Predicted effects of residue replacements in a nanobody against an archaeal Rieske domain-containing protein

Target, a Rieske domain-containing protein from Archaea: MEYGKIWFGEDSESEEEPKRDRTFFERVEHRKYRTPDGDTVKVKITEYEVKILYSNGAVEIISIEKLRVCPECLKEGLLPFTSSHVCPIHGIGTIPYDPDDFYAMEVAFNK

Starting nanobody (the binder), numbered sequentially along the chain: DVQLQASGGGSVQAGGSLRLSCVASQNISSFYSMGWYRQVPGSQRERVALIVGENTFYAGSVEGRFTISRDNAKNSIYLQMNNLKPEDSAVYYCRAIGPEIYWGQGTQVTVSS

All structures and binding effects described here were computed, and none was measured.

Variant 1. The starting binder, the first incumbent, received S to Y at position 33, T to V at 56, Y to I at 58 and I to V at 97. S33 (CDR1) had hydrogen-bonded to target D101, T56 and Y58 (CDR2) had contacted target G4, and I97 (CDR3) had rested against target I95 and D101. The replacements produced no net change in predicted binding and were not kept. In a shifted pose, Y33 retained the hydrogen bond and lay against target I95 and M105, but the G4 contacts and a salt bridge from binder R47 to target D100 disappeared. Gains and losses probably cancelled.

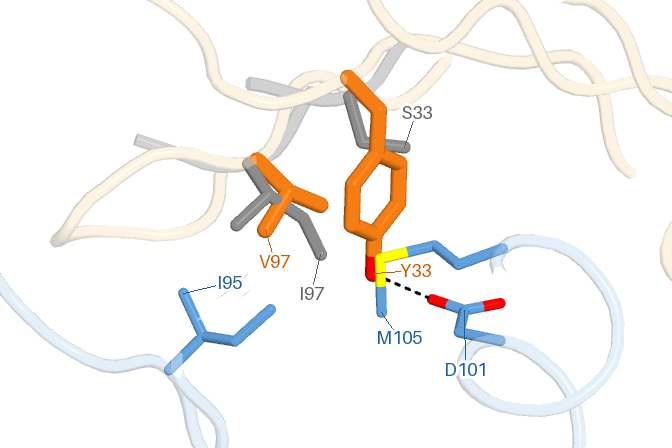
S to Y at 33 and I to V at 97 near target I95, D101 and M105, with old side chains gray, new ones orange and target residues blue. Only one of the repeated predictions is pictured each time, with dashes for its possible hydrogen bonds; a bond that most other predictions lack is treated as absent in the text.

Variant 2. The replacement was P to S at position 99 (CDR3), where the proline backbone had hydrogen-bonded to target R68. Predicted affinity was maintained, and the incumbent stayed. Serine made the same bond, which needs no particular side chain.

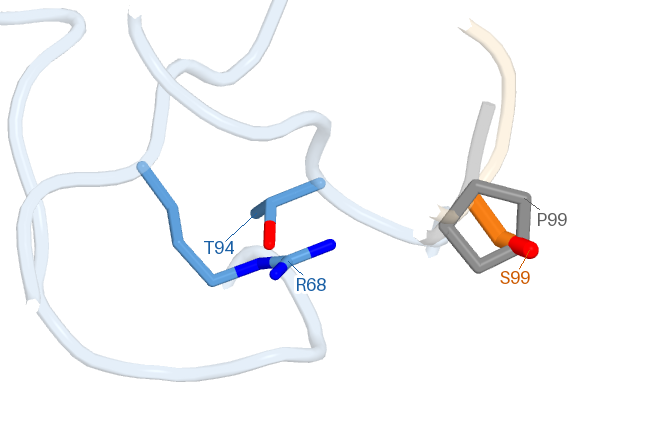
P to S at 99, with target R68 and T94.

Variant 3. This combined Y to F at position 32, L to Y at 50, N to S at 55 and A to F at 59. Y32 had lain against target P71 and I95, L50 against D101 and N55 against A108, while A59 had grazed E10. Computed binding seemed far weaker than the incumbent's. No reliable complex emerged, so no single replacement could be blamed.

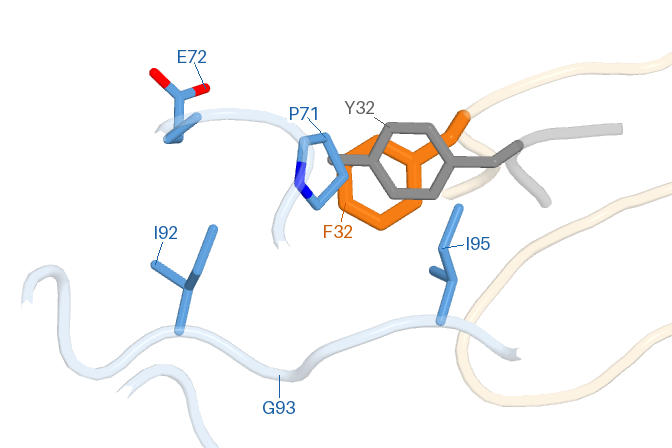
Y to F at 32, with target P71, E72, I92, G93 and I95.

Variant 4. L to R at position 50 (CDR2) replaced a leucine that had leaned on target D101. It was a large loss for predicted binding, and the binder could not be placed with confidence. Although arginine complements aspartate in charge, its long side chain may not have fitted here.

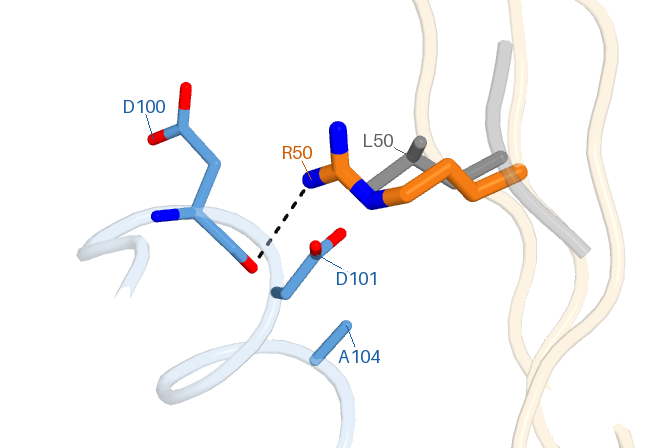
L to R at 50, with target D100, D101 and A104.

Variant 5. G to K at position 98 (CDR3) replaced a glycine that had only brushed target T94, I95 and P96. It produced a large gain in predicted binding and gave a new incumbent. The lysine itself made no persistent contact. The pose moved, with binder Y32 trading target I95 for a hydrogen bond to E72, binder R47 gaining a salt bridge to target D101, and binder S33 losing its bond there. Replacing glycine may have stiffened the loop, or the positive charge may have suited the acidic target at a distance.

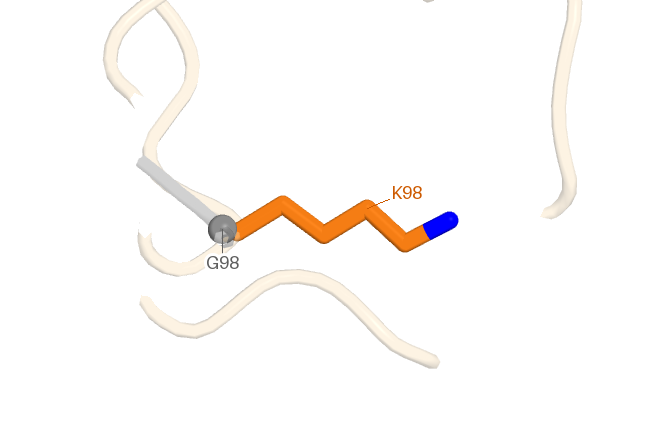
G to K at 98, with the old binder laid onto the new pose and no target residue near enough to draw.

Variant 6. The replacements were Y to F at position 32, L to F at 50, I to M at 97 and P to I at 99. Y32 had contacted target P71, E72 and K75, L50 had skimmed D100, D101 and A104, and I97 and P99 had both met I95. Predicted affinity decreased sharply relative to the incumbent, and no dependable pose was found. Phenylalanine lacks the hydroxyl that could have bonded to target E72, but that was only one possible cause.

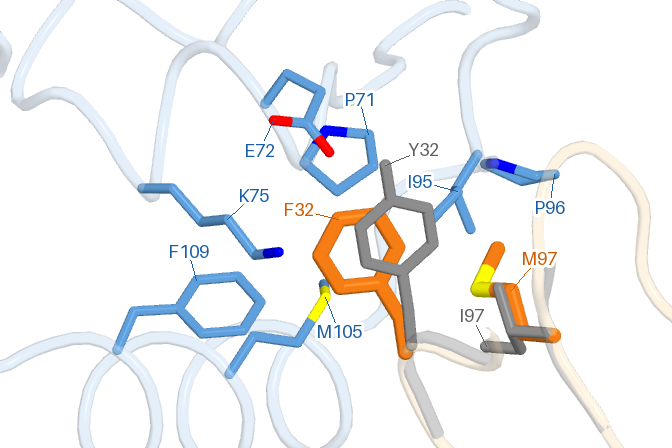
Y to F at 32 and I to M at 97, with target residues including P71, E72, I95 and M105.

Variant 7. Y to F at position 32 accompanied V to R at 52, N to S at 55 and F to K at 57. Y32 had bonded to target E72, and the three CDR2 residues had together covered target Y103, A104, V107 and A108. Modelled binding seemed much weaker than the incumbent's, with no trustworthy pose. Two long, charged side chains may have been ill suited to this largely nonpolar helical face.

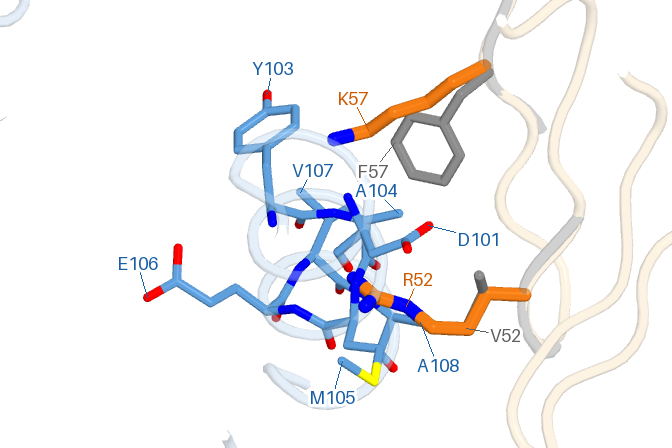
F to K at 57 and V to R at 52, with target residues including Y103, A104, V107 and A108.

Variant 8. P to S at position 99 was tested on the current incumbent, whose proline sat against target G93 and I95. It was a large loss for predicted binding. The pose changed, and serine only grazed target T94. The contrast with variant 2 suggested that proline mattered when its ring, rather than its backbone, supplied the contact.

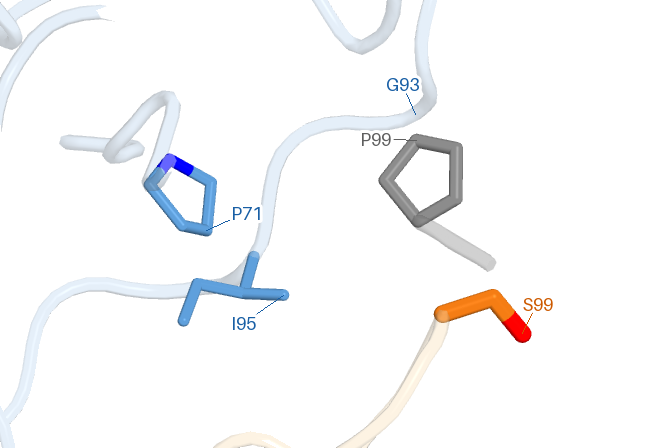
P to S at 99, with target P71, G93 and I95.

Variant 9. I to P at position 101 (CDR3) replaced an isoleucine that had rested on target P96. It produced a large loss in predicted binding and left the pose uncertain. Proline offers less nonpolar reach and has no backbone NH, so it may have both weakened the contact and distorted the loop.

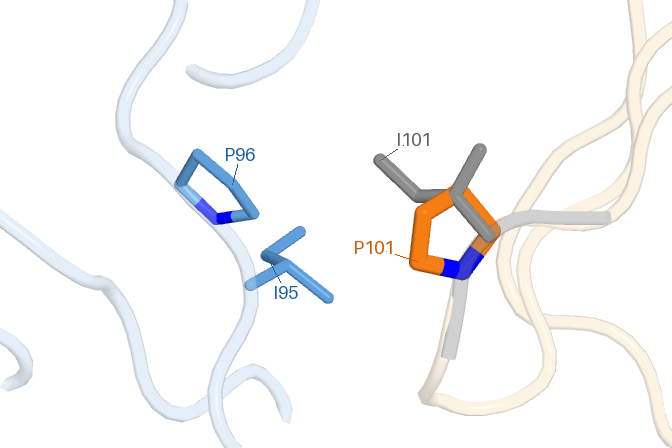
I to P at 101, with target I95 and P96.

Variant 10. This joined Y to F at position 32, V to R at 52, F to K at 57 and P to S at 99. Y32 had engaged target P71, E72 and K75, V52 and F57 the helix around A104, and P99 both G93 and I95. Predicted affinity decreased steeply, and no credible complex was obtained. The serine alone had been costly in this incumbent, so the other replacements could not be judged.

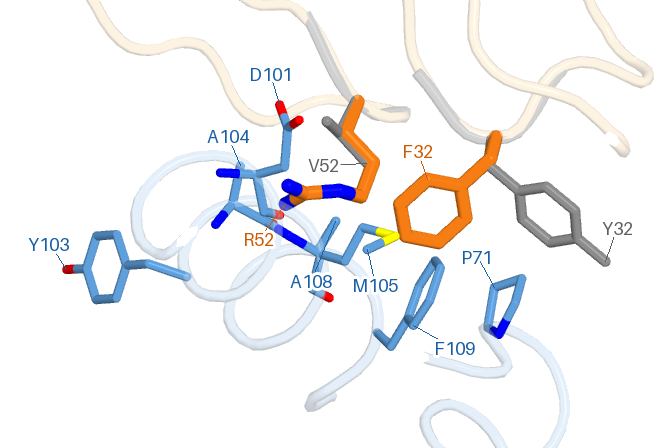
Y to F at 32 and V to R at 52, with target residues including P71, A104, M105 and A108.

Variant 11. The replacements were I to V at position 28, M to S at 34, I to L at 97 and P to S at 99. I28 and M34 (CDR1) had made no lasting contact, I97 had touched target I95, and P99 had touched G93 and I95. Computed binding seemed stronger than the incumbent's, and all four were carried forward. In a new pose, L97 spanned target I95, P96 and D101, and the S99 backbone bonded to target R68. Binder Y32 returned from target E72 to I95, and binder S33 regained target D101. Leucine's broader contact may have helped, and the restored backbone bond may have accommodated serine, although neither effect was isolated.

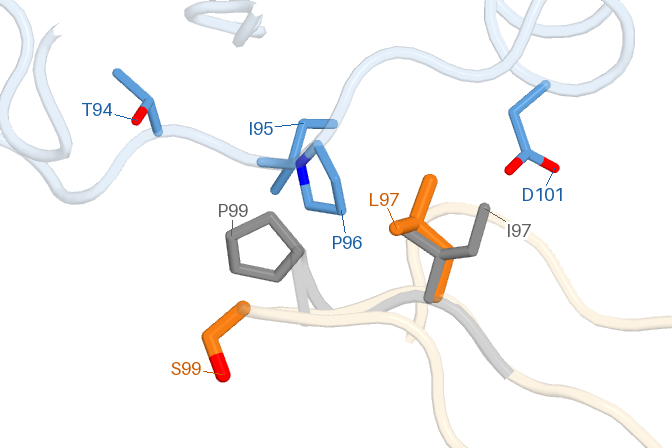
P to S at 99 and I to L at 97, with target T94, I95, P96 and D101.

Variant 12. This carried N to S at position 55, Y to R at 58, R to H at 95 and S to L at 99. N55 had hydrogen-bonded to target K111, Y58 had brushed W7 and F8, R95 had formed salt bridges with D98 and D101, and the S99 backbone had bonded to R68. The set was a loss for predicted binding. L99 kept the backbone bond, but S55 lost target K111, and H95 offered target D101 a hydrogen bond in place of the salt bridges. Losing those charge pairs plausibly outweighed new bonds from binder Y37 to target D98 and D100.

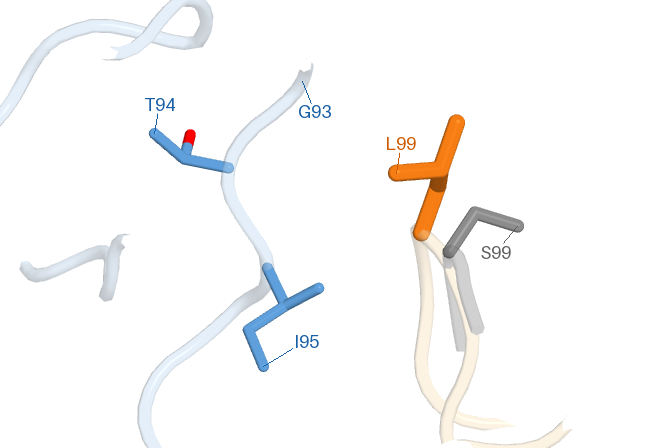
S to L at 99, with target G93, T94 and I95.

Variant 13. F to K at position 57 (CDR2) replaced a ring that had nestled against target F8, A104 and V107. It produced a loss in predicted binding. The pose shifted, and lysine barely reached target Y103. Lost nonpolar contact, the added positive charge, or both could have been responsible.

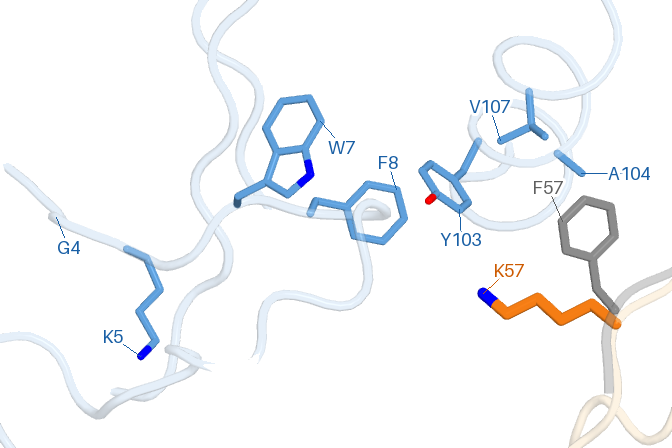
F to K at 57, with target residues including F8, Y103, A104 and V107.

Variant 14. The replacements were Y to R at position 32, L to Y at 50, L to I at 97 and S to L at 99. Y32 had contacted target P71, I95 and M105, L50 had met D100, L97 had spanned I95, P96 and D101, and S99 had bonded to R68. Predicted affinity decreased greatly, and the binder had no reliable placement. A charge against the nonpolar patch or added bulk at position 50 may have contributed.

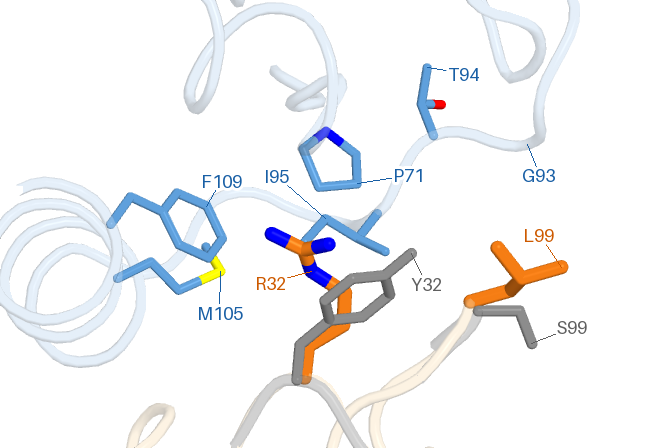
Y to R at 32 and S to L at 99, with target residues including P71, G93, I95 and M105.

Variant 15. This combined T to R at position 56, F to L at 57, Y to Q at 58 and L to R at 97. T56 and Y58 had made little or no contact, whereas F57 had met target F8, A104 and V107, and L97 had met I95, P96 and D101. Modelled binding seemed far weaker than the incumbent's, and the pose was unresolved. Arginine may have been a poor partner for target I95 and P96, although it was not tested alone.

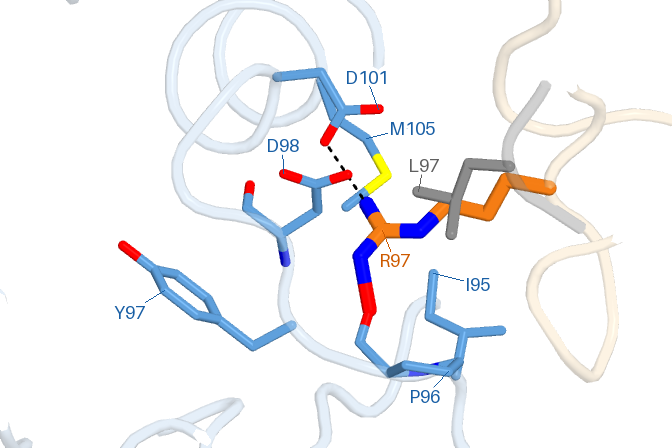
L to R at 97, with target residues including I95, P96, D98 and D101.

Variant 16. N to I at position 55 came with F to V at 57, K to A at 98 and I to G at 101. N55 had bonded to target K111, F57 had lain against F8, A104 and V107, K98 had grazed I95, and I101 had rested on P96. The combination was a large loss for predicted binding, with no convincing pose. Shortening three side chains and removing a polar amide probably gave up too much at once.

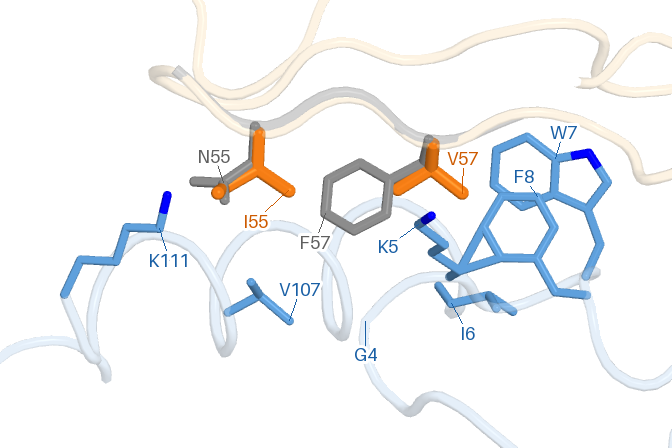
F to V at 57 and N to I at 55, with target residues including W7, F8, V107 and K111.

Variant 17. F to E at position 57 replaced the ring contacting target F8, A104 and V107. It produced no net change in predicted binding, and the incumbent was retained. Glutamate only brushed target A104, but in the altered pose binder Y37 hydrogen-bonded to target D100, perhaps compensating. The ring thus appeared dispensable, and lost packing alone did not explain variant 13.

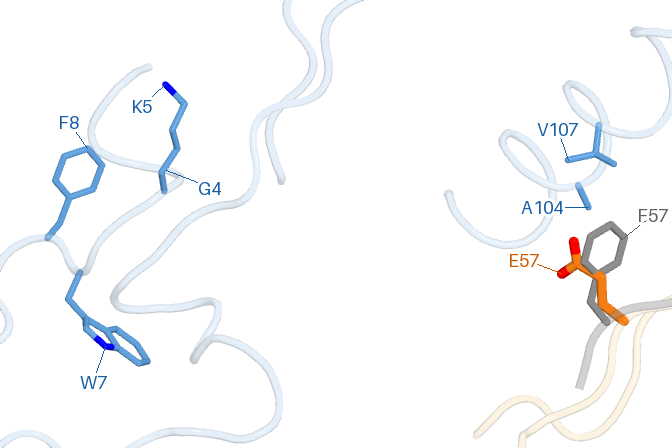
F to E at 57, with target residues including W7, F8, A104 and V107.

Variant 18. The replacements were Y to F at position 32, L to R at 50, N to S at 55 and A to E at 59. Y32 had touched target P71, I95 and M105, L50 had met D100, N55 had bonded to K111, and A59 had skimmed W7 and F8. Predicted affinity decreased sharply. In a shifted pose, F32 lost target M105, but S55 still bonded to target K111, and R50 gained a salt bridge to target D101 and a bond to the D100 backbone. These contacts did not explain the drop, although arginine at 50 had also been unfavorable alone.

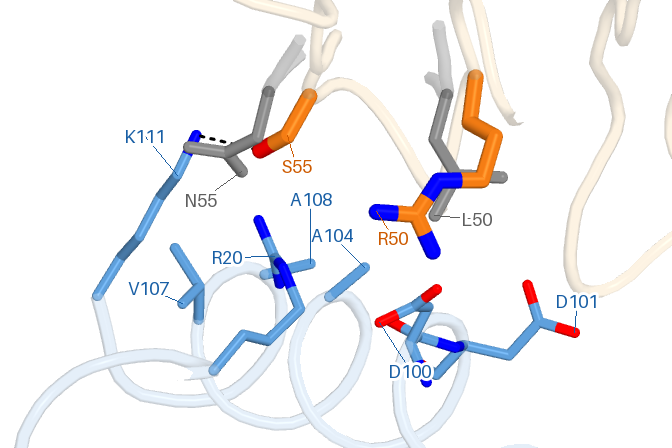
L to R at 50 and N to S at 55, with target residues including D100, D101, A108 and K111.

Variant 19. Y to P at position 58 (CDR2) replaced a tyrosine that had lightly touched target W7 and F8. Computed binding seemed stronger than the incumbent's, and the replacement was kept. The pose shifted, but proline made no stable contact. Any benefit was presumably indirect, perhaps through a more constrained backbone.

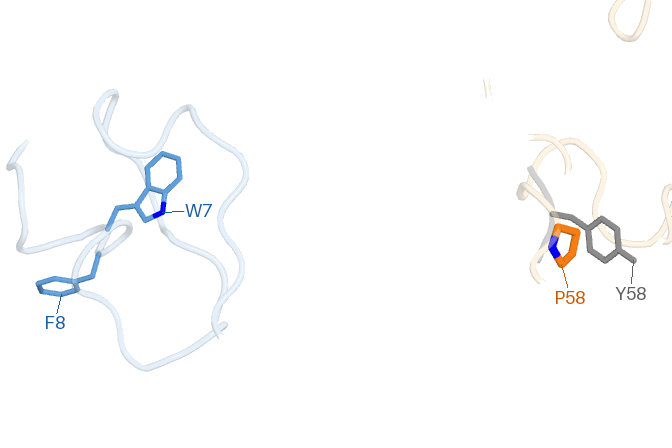
Y to P at 58, with target W7 and F8.

Variant 19 was the best design overall, with a confidently modelled interface and far stronger predicted binding than the starting binder. It carried V28, S34, P58, L97, K98 and S99.

Final binder: DVQLQASGGGSVQAGGSLRLSCVASQNVSSFYSSGWYRQVPGSQRERVALIVGENTFPAGSVEGRFTISRDNAKNSIYLQMNNLKPEDSAVYYCRALKSEIYWGQGTQVTVSS

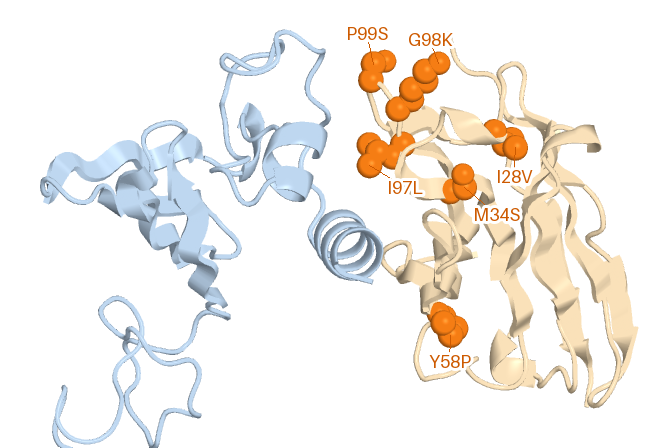
The final complex, with the target pale blue, the binder pale orange and side chains that differ from the start as orange spheres.

The predictions favored polar partners for the target's charged residues. Binder R95 paired with target D98 and D101, framework R47 with target D100, and binder S33 hydrogen-bonded to target D101. Target R68 engaged both binder E100 and the backbone of binder S99, where the preferred side chain depended on the pose.

Around these, the predictions favored nonpolar contact. Binder Y32, L97 and I101 covered the target patch of P71, I95 and P96, while binder V52, N55 and F57 lay along the helix from target Y103 to A108. Position 57 tolerated glutamate, but lysine lowered predicted binding. Lysine at 98 and proline at 58 each improved it without a steady contact, so positions that might shape the loops also merited attention.

The predictions argued against proline at binder position 101 and against enlarging L50, since every variant with arginine or an aromatic residue there fared much worse, even when a salt bridge formed. They also favored retaining binder Y32, V52 and R95, although these were replaced only in combination with other residues.